# Side-chain swaps in a minibinder against ATP synthase subunit delta

## Target and site

The target was the delta subunit of a bacterial ATP synthase, modelled with this sequence: MTGSKVAKRYAKALFSIGQEDRKVEEYAKALTAFTELYRKNPDFAGAISTRIFAMEDRKRVLNAVLDKSGLSGPVRNFLSLLLDKDRISAVEGITRYYGRLVDEASNIARAEVFVPRPLKTDALSRLEKSLGQMISKQVKLEVREDPSLIGGIMVKVGDLVLDGSMKAQLRGLRESL

The starting design was a 76-residue minibinder: SFEERALRLIEKLQAILKEIDEGFSGEKKKELLERAEEIKKMLEEVEKKPAYISLKTVIKAGVTYLKMRREIRKAQ

Predicted starting complex, target first:
């Protein structure tokens, strides 16, 4: 709970700056790029997030990595602030919440689709279109594989959950068009 | 290549840190830290050519630098 609240606060702050600069998507790309580097390099992530190493030394290492990555401007300053406050370990949560803010501003809803096996591209496209028409938003699917699903697929959009009767639900949506 | 030279210097630093972890004390530890500082200076000169050093190598050097700095601070 506390970590999620902190991530939301930092994400909102960066988003506000992005709106003022008219660079919300540019900042999303930069933040995501760093977060992927952080996630893919656990030794680095651990080293800059621990108080075992002096803050001055951790700042020097972060700056070297940011220099090599070509990161500058507000996102660089934001990452430096996270380190200063010993909050760099929240960067993954911050990036997720920032993405949600971008989507809300673009009238986009993200839907989680839990499947036992990968869906074909045309099935994904049809599902996105049907859900978008149902909720009056552009829908982006996030597919998660769950081999334990025996009865088919499950879709979550906000509080709405669609389960093993999706074929019937999609047919009903098509017929109401 | 600059990349290969950087990696060899990083490996030398990592080896020194391993020797320090093996429990050396007094004069031997001081000698190892002085060697580590000399190697770090050579690595910094190689890193002045950042276009030739990959991001992966910069990250490895950074992690190694933090471990070295911790040992130096403990010795002070």
């Amino acid at each position: 709970m506390t970590g999620s609240k902190v991530a939301k606060r930092y994400a909102k702050a960066l988003f506000s700056i992005g709106q003022e600069d008219r660079k919300v998507e540019e900042y999303a790309k930069a933040l995501t790029a760093f977060t992927e580097l952080y996630r893919k390099n656990p030794d680095f992530a651990g080293a800059i997030s621990t108080r075992i190493f002096a803050m001055e030394d951790r700042k020097r290492v972060l700056n070297a990595v940011l220099d090599k990555s070509g990161l500058s401007g507000p996102v660089r300053n934001f990452l430096s602030l996270l380190l200063d406050k010993d909050r760099i370990s929240a960067v993954e949560g911050i990036t997720r919440y920032y993405g949600r803010l971008v989507d809300e501003a673009s009238n986009i809803a993200r839907a989680e689709v839990f499947v036992p096996r990968p869906l074909k591209t045309d099935a994904l496209s049809r599902l996105e279109k049907s859900l978008g028409q149902m909720i009056s938003k552009q829908v982006k699917l996030e597919v998660r594989e769950d081999p334990s699903l025996i009865g088919g697929i499950m879709v979550k959009v906000g509080d709405l959950v669609l389960d093993g009767s999706m074929k019937a639900q999609l047919r009903g949506l098509r017929e109401s068009l | 290549s600059f990349e290969e030279r950087a990696l060899r210097l990083i490996e030398k630093l990592q080896a020194i840190l391993k020797e320090i972890d093996e429990g050396f004390s007094g004069e031997k530890k001081k000698e190892l830290l002085e060697r580590a500082e000399e190697i770090k200076k050579m690595l910094e000169e190689v890193e002045k050519k950042p276009a030739y050093i990959s991001l992966k190598t910069v990250i490895k050097a950074g992690v190694t630098y933090l471990k070295m700095r911790r040992e130096i601070r403990k010795a002070q």

The site was mostly helical. It comprised a nonpolar surface (target Leu37, Phe44, Ala47, Val61, Ala64 and Val65), a loop bearing Ile52, Phe53 and Ala54, acidic Asp43, Glu56 and Asp57, and basic Arg60 and Lys68. The binder met it mainly through helix 3 and the preceding loop.

All structures and binding outcomes described here were predicted computationally, not measured. Each variant was made by swapping binder residues in the template, the best design at that point, and was compared with that template.

## Helix 3 and the preceding loop

After Arg69Lys and Arg70Tyr, variant 1 was predicted to hold the target more loosely than the template did. Lys69 kept the salt bridge to target Asp57, and Tyr70 lay against target Ile52 and Phe53 as the arginine had. Elsewhere, binder Glu47 gained a salt bridge to target Arg60, but binder Tyr65, Lys67 and Arg73 lost contact with target Val61, Phe53 and Ala54, respectively. The cost may therefore have come from a change in how helix 3 sat.

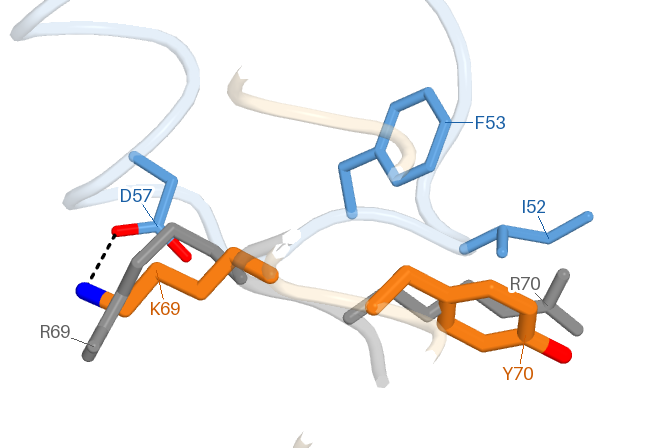
Arg69Lys and Arg70Tyr beside target Ile52, Phe53 and Asp57, with old side chains in gray, new ones in orange and target residues in blue. Here and below, any dashes link polar atoms that lie close in one sampled model; the text goes by what most predictions agree on, which may be fewer bonds.

For variant 2, Pro50Glu with Ser54Asp, the computed outcome was strongly negative for binding. In the template, the backbone of Pro50 hydrogen-bonded to target Lys68, which Ser54 only grazed. Acidic side chains might seem suited to a nearby lysine, but the variant could not be placed reliably on the target. One possibility is that the loop needed the rigidity of proline to present its backbone.

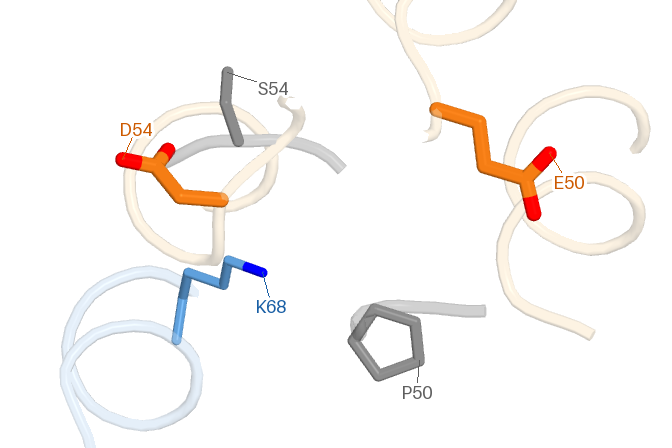
Pro50Glu and Ser54Asp near target Lys68, with the variant superimposed on the template's pose.

Predicted binding dropped steeply in variant 3, which carried Ile59Tyr, Val63Ala and Arg73Ser. Ile59 had rested against target Leu37, Asn41 and Phe44, and Val63 against target Asp43 and Phe44, while Arg73 had formed salt bridges with target Glu56 and Asp57. No dependable model of the complex emerged. Crowding by tyrosine, a gap left by alanine and the lost positive charge were all plausible causes and could not be separated.

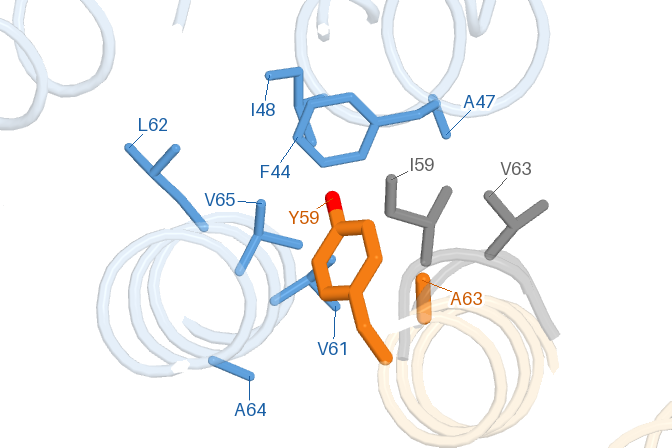
Ile59Tyr and Val63Ala overlaid on the template's pose, among target residues including Phe44, Ala47, Val61 and Val65.

## Around target Lys68

Phe24Pro and Leu55Gln, in variant 4, probably improved binding, according to the prediction. Gln55 preserved the leucine's contacts with target Leu37 and Lys68 and added hydrogen bonds to target Ser69 and the backbone of target Val65. Glutamine can pack with its stem while its amide reaches polar partners, which may have helped. Binder position 24 had no stable target contact before or after, although proline could have stiffened its loop. This variant became the template.

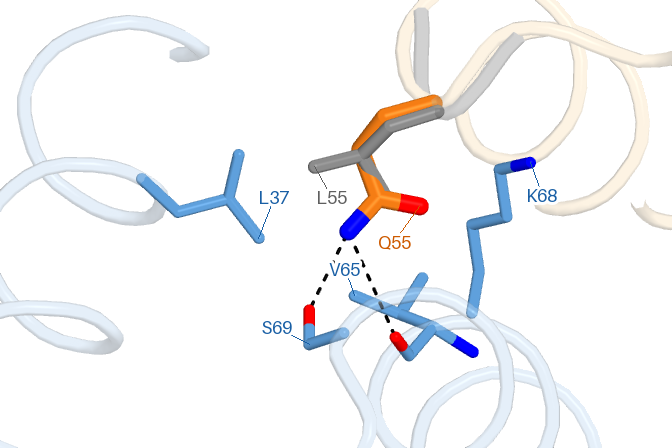
Leu55Gln with target Leu37, Val65, Lys68 and Ser69.

In variant 5, Ala51Asp and Gln55Ile did not appreciably alter the binder's predicted affinity. Binder residue 51 merely brushed target Lys68 in either form. Ile55 gave up the glutamine's hydrogen bonds and packed against target Leu37, Val65 and Lys68, suggesting that nonpolar contact could stand in for them. The template was retained.

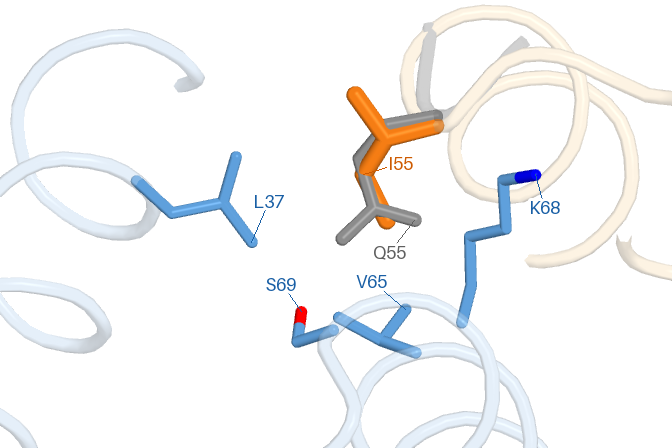
Gln55Ile with target Leu37, Val65, Lys68 and Ser69.

With Lys40Leu, Ile53Leu and Gln55Leu, variant 6 was expected to grip the target more tightly than the template. Lys40, on helix 2, had placed a positive charge near target Arg60, whereas Leu40 was neutral and made no lasting target contact. Leu53 kept the backbone hydrogen bond to target Lys68, and the restored Leu55 touched target Leu37 and Lys68 without the glutamine's hydrogen bonds. Relief of charge repulsion was a reasonable explanation, though no variant isolated it. All three swaps were carried forward.

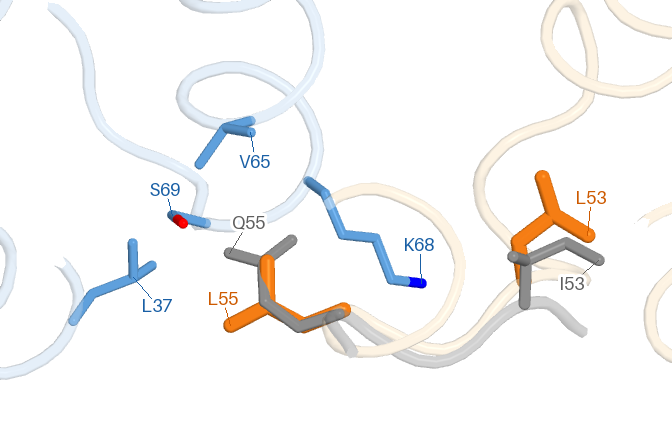
Gln55Leu and Ile53Leu beside target Leu37, Val65, Lys68 and Ser69.

## The target-facing side of helix 3

Variant 7 combined Val58Phe, Ile59Asn and Leu66Phe, and the computed effect on binding was highly unfavorable. Val58 had fitted against target Ala64, Val65 and Lys68, and Leu66 had sat among target Ala47, Phe53, Asp57, Arg58 and Val61. The variant's position on the target was uncertain, so its contacts were unknown. The aromatic rings may have been too large for these spaces, and Asn59 put a polar amide where isoleucine had covered target Leu37 and Phe44.

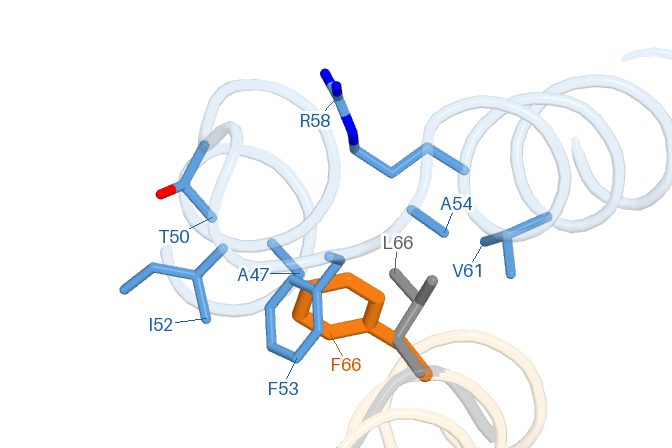
Leu66Phe superimposed on the template's pose, with target residues including Ala47, Phe53, Arg58 and Val61.

Given Leu53Tyr and Arg70Ile, modelled binding fell sharply in variant 8. Binder Leu53 had hydrogen-bonded through its backbone to target Lys68, and Arg70 had lain along target Ile52 and Phe53. No trustworthy arrangement was found for the variant. Tyrosine may have disturbed the binder loop, or the shorter, branched isoleucine may have failed to reach the target loop.

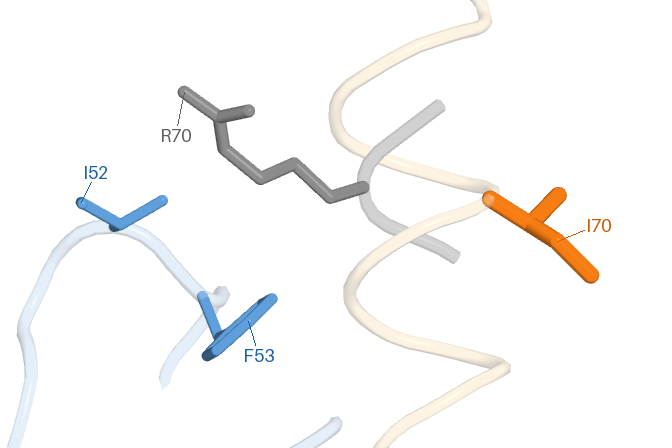
Arg70Ile near target Ile52 and Phe53, with the variant placed in the template's pose.

Tyr65Arg and Arg73Met, in variant 9, were predicted to impair binding. Tyr65 had spanned target Asp57, Arg60 and Val61, whereas Arg65 touched only Arg60 and brought a like charge close to it. Met73 lost the salt bridges to target Glu56 and Asp57 and scarcely reached the surface. Binder Arg70 gained a hydrogen bond to the backbone of target Ile52, but binder Val58 and Ile59 lost some packing. Both swaps appeared to worsen the match with the target's charges.

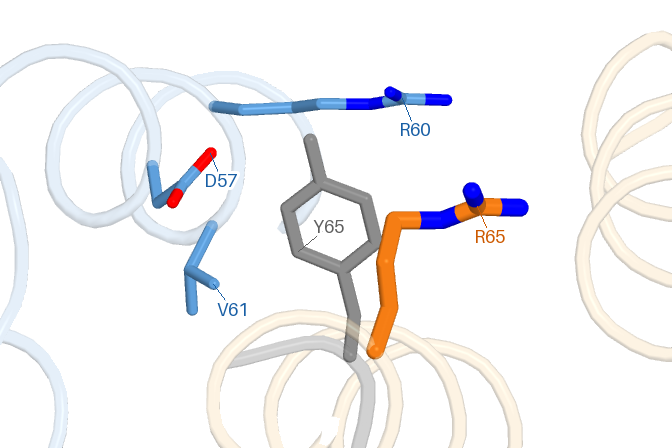
Tyr65Arg with target Asp57, Arg60 and Val61.

## Helix 2 and the center of the interface

Within the binder, the Glu38Asp and Leu40Ser swaps of variant 10 decreased predicted affinity. Neither position contacted the target consistently, before or after, so contacts did not explain the result. Aspartate and serine favor helices less than glutamate and leucine do, and helix 2 may have become less stable.

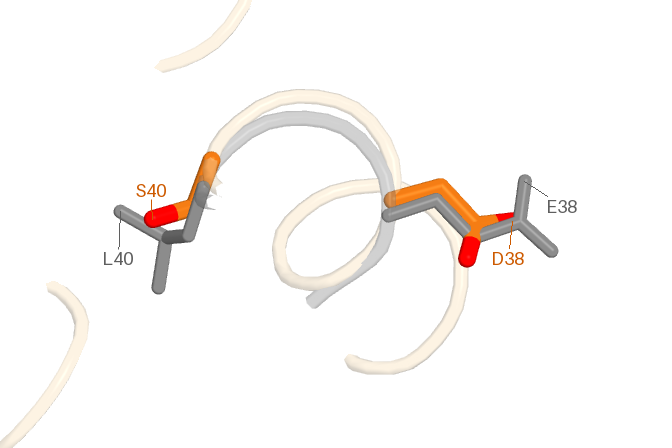
Glu38Asp and Leu40Ser, with no target residue near enough to be drawn.

After Glu44Asp, Leu53Ile and Leu66Tyr, variant 11 was predicted to hold on far more loosely than the template. Binder Glu44 had formed a salt bridge with target Arg60, which the shorter aspartate might not reach. Tyr66 brought a large ring and a hydroxyl to the position facing target Ala47, Phe53 and Val61. Ile53 had supported the backbone bond to target Lys68 in earlier templates, making it a less likely cause. The complex was too uncertain to check these ideas.

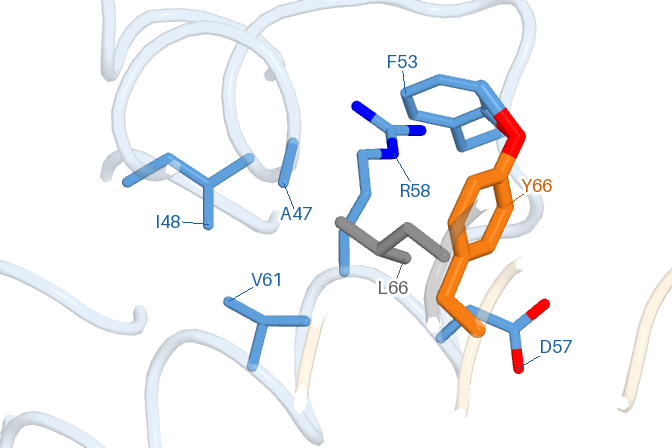
Leu66Tyr with target Ala47, Ile48, Phe53, Asp57, Arg58 and Val61.

The computed result for variant 12, Ala51Glu with Val63Trp, was strongly negative for binding. Binder residue 51 still only skimmed target Lys68. Trp63 lay against target Ala47 and Phe53 instead of the valine's partners, Asp43 and Phe44, and binder Lys67 lost its contact with target Phe53. The indole seemed too large for the valine's place and may have displaced its neighbor.

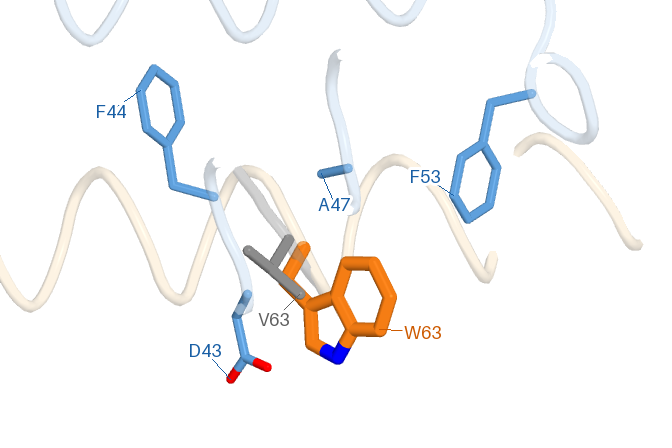
Val63Trp with target Asp43, Phe44, Ala47 and Phe53.

With Ile59Val and Val63Glu, in variant 13, predicted binding dropped by a wide margin. Val59 retained the isoleucine's contacts with target Leu37, Asn41 and Phe44. Glu63 stayed against target Asp43 and Phe44 and hydrogen-bonded to the latter's backbone, but its carboxylate lay close to that of Asp43. Binder Lys67 again parted from target Phe53. Repulsion and the cost of partly burying a charge likely outweighed the new bond, although the smaller Val59 could have contributed.

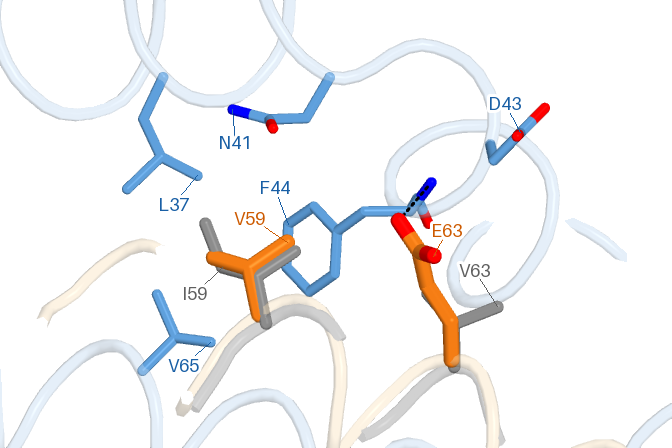
Ile59Val and Val63Glu with target Leu37, Asn41, Asp43, Phe44 and Val65.

Glu44Asp, Tyr65Asp and Arg73Tyr, in variant 14, were expected to impair binding severely. These swaps shortened the salt-bridge partner of target Arg60, replaced a ring lying on target Asp57, Arg60 and Val61 with a small acid, and removed the charge paired with target Glu56 and Asp57. No reliable placement resulted. A more negative helix 3 was presumably ill suited to the target's acidic patch.

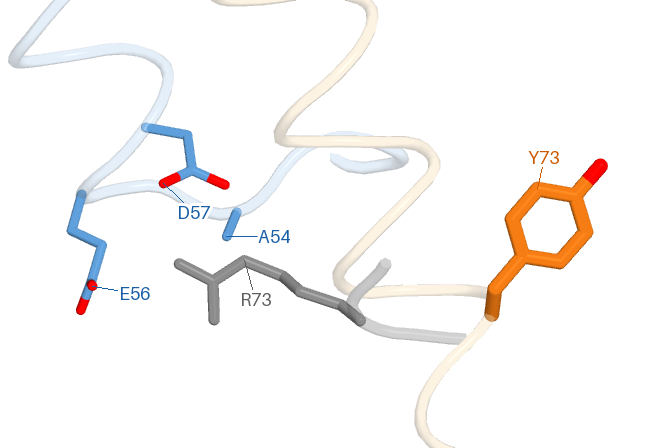
Arg73Tyr overlaid on the template's pose, near target Ala54, Glu56 and Asp57.

In variant 15, Glu44Arg and Leu66Phe greatly decreased the computed affinity. Binder Arg44 reversed the charge that had paired with target Arg60, and Phe66 enlarged a side chain already enclosed by target residues such as Ala47, Phe53 and Val61. The new contacts could not be established. Every variant with an aromatic residue at binder position 66 fared far worse, consistent with a size limit, but each also carried other swaps.

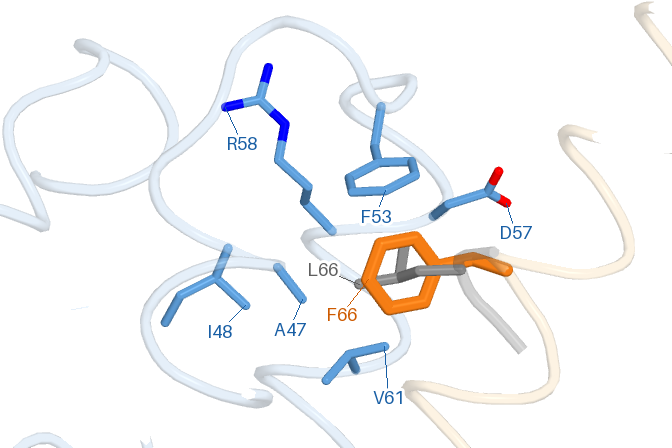
Leu66Phe with target Ala47, Ile48, Phe53, Asp57, Arg58 and Val61.

## The periphery and the charged rim

After Ser25Thr and Ile72Leu, variant 16 was predicted to hold the target about as tightly as the template. Both swaps were conservative, one in a loop and one in helix 3, and neither position engaged the target steadily in either form. They were not carried forward.

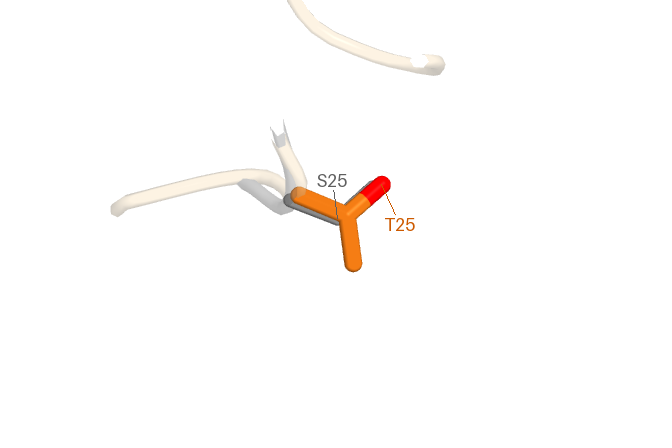
Ser25Thr, with no target residue close enough to be shown.

For variant 17, Leu40Ile with Glu47Met, the computed outcome was positive for binding. Binder position 40 remained without a steady target contact, but Met47 packed against target Arg60, which Glu47 had not done. The flexible methionine may have suited the nonpolar stem of that arginine, to which binder Tyr65 also gained a hydrogen bond. Binder Pro50 exchanged its backbone hydrogen bond for packing against target Asp67 and Lys68, and binder Ile59 lost contact with target Phe44. Neither swap was tested alone, and both entered the template.

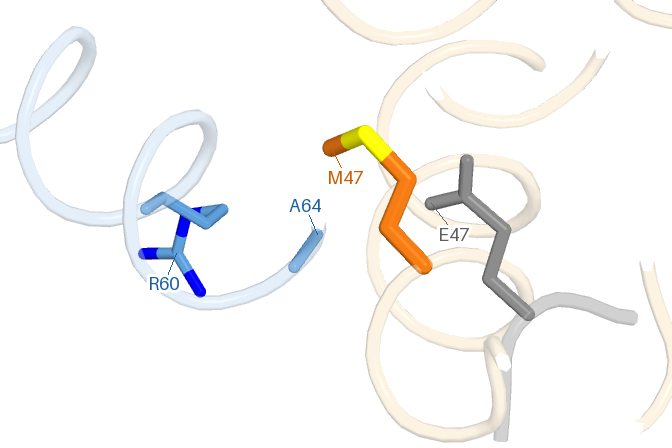
Glu47Met with target Arg60 and Ala64.

Given Arg69Lys and Arg70Tyr on this template, predicted binding stayed about level in variant 18. Lys69 touched target Asp57 but lacked the arginine's salt bridge, and Tyr70 kept the contacts with target Ile52 and Phe53. The neighboring contacts lost with the same swaps in variant 1 showed no further change here, which suggested that the cost of this pair depended on the surrounding design. The template was kept.

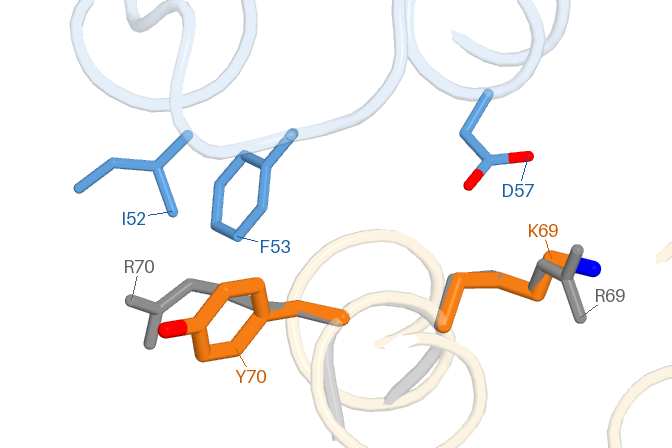
Arg69Lys and Arg70Tyr with target Ile52, Phe53 and Asp57.

## The interface as a whole

The best design overall was variant 17: SFEERALRLIEKLQAILKEIDEGPSGEKKKELLERAEEIIKMLEEVMKKPAYLSLKTVIKAGVTYLKMRREIRKAQ

It differed from the start by Phe24Pro, Lys40Ile, Glu47Met and Ile53Leu. Its predicted binding was far better than that of the starting design, and its interface was modelled with confidence.

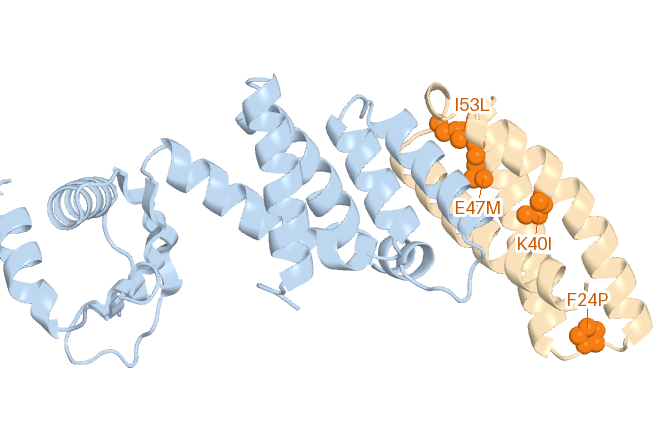
The final complex, with the target in pale blue, the binder in pale orange and side chains that differ from the start as orange spheres.

The predictions favored a binder whose helix 3 laid modestly sized aliphatic side chains on the target's nonpolar surface: Val58, Ile59, Val63 and Leu66. Binder position 55 was more permissive, accommodating leucine, isoleucine or glutamine. The favored loop kept Pro50 and offered the backbone of residue 53 to target Lys68. At the other end, binder Arg69 and Arg73 met the acidic patch of target Glu56 and Asp57, while binder Lys67 and Arg70 covered the target loop around Phe53. Lysine at 69 with tyrosine at 70 was tolerated in the final template but not the first. Around target Arg60, the preferred binder residues were acidic Glu44, nonpolar Met47 and aromatic Tyr65, with leucine or isoleucine at position 40.

The predictions disfavored aromatic bulk at binder positions 58, 59, 63 and 66, an acid facing target Asp43, positive charge near target Arg60, loss of binder Arg73 and poor helix formers in helix 2. Because every variant combined swaps, these preferences for individual positions remained inferences.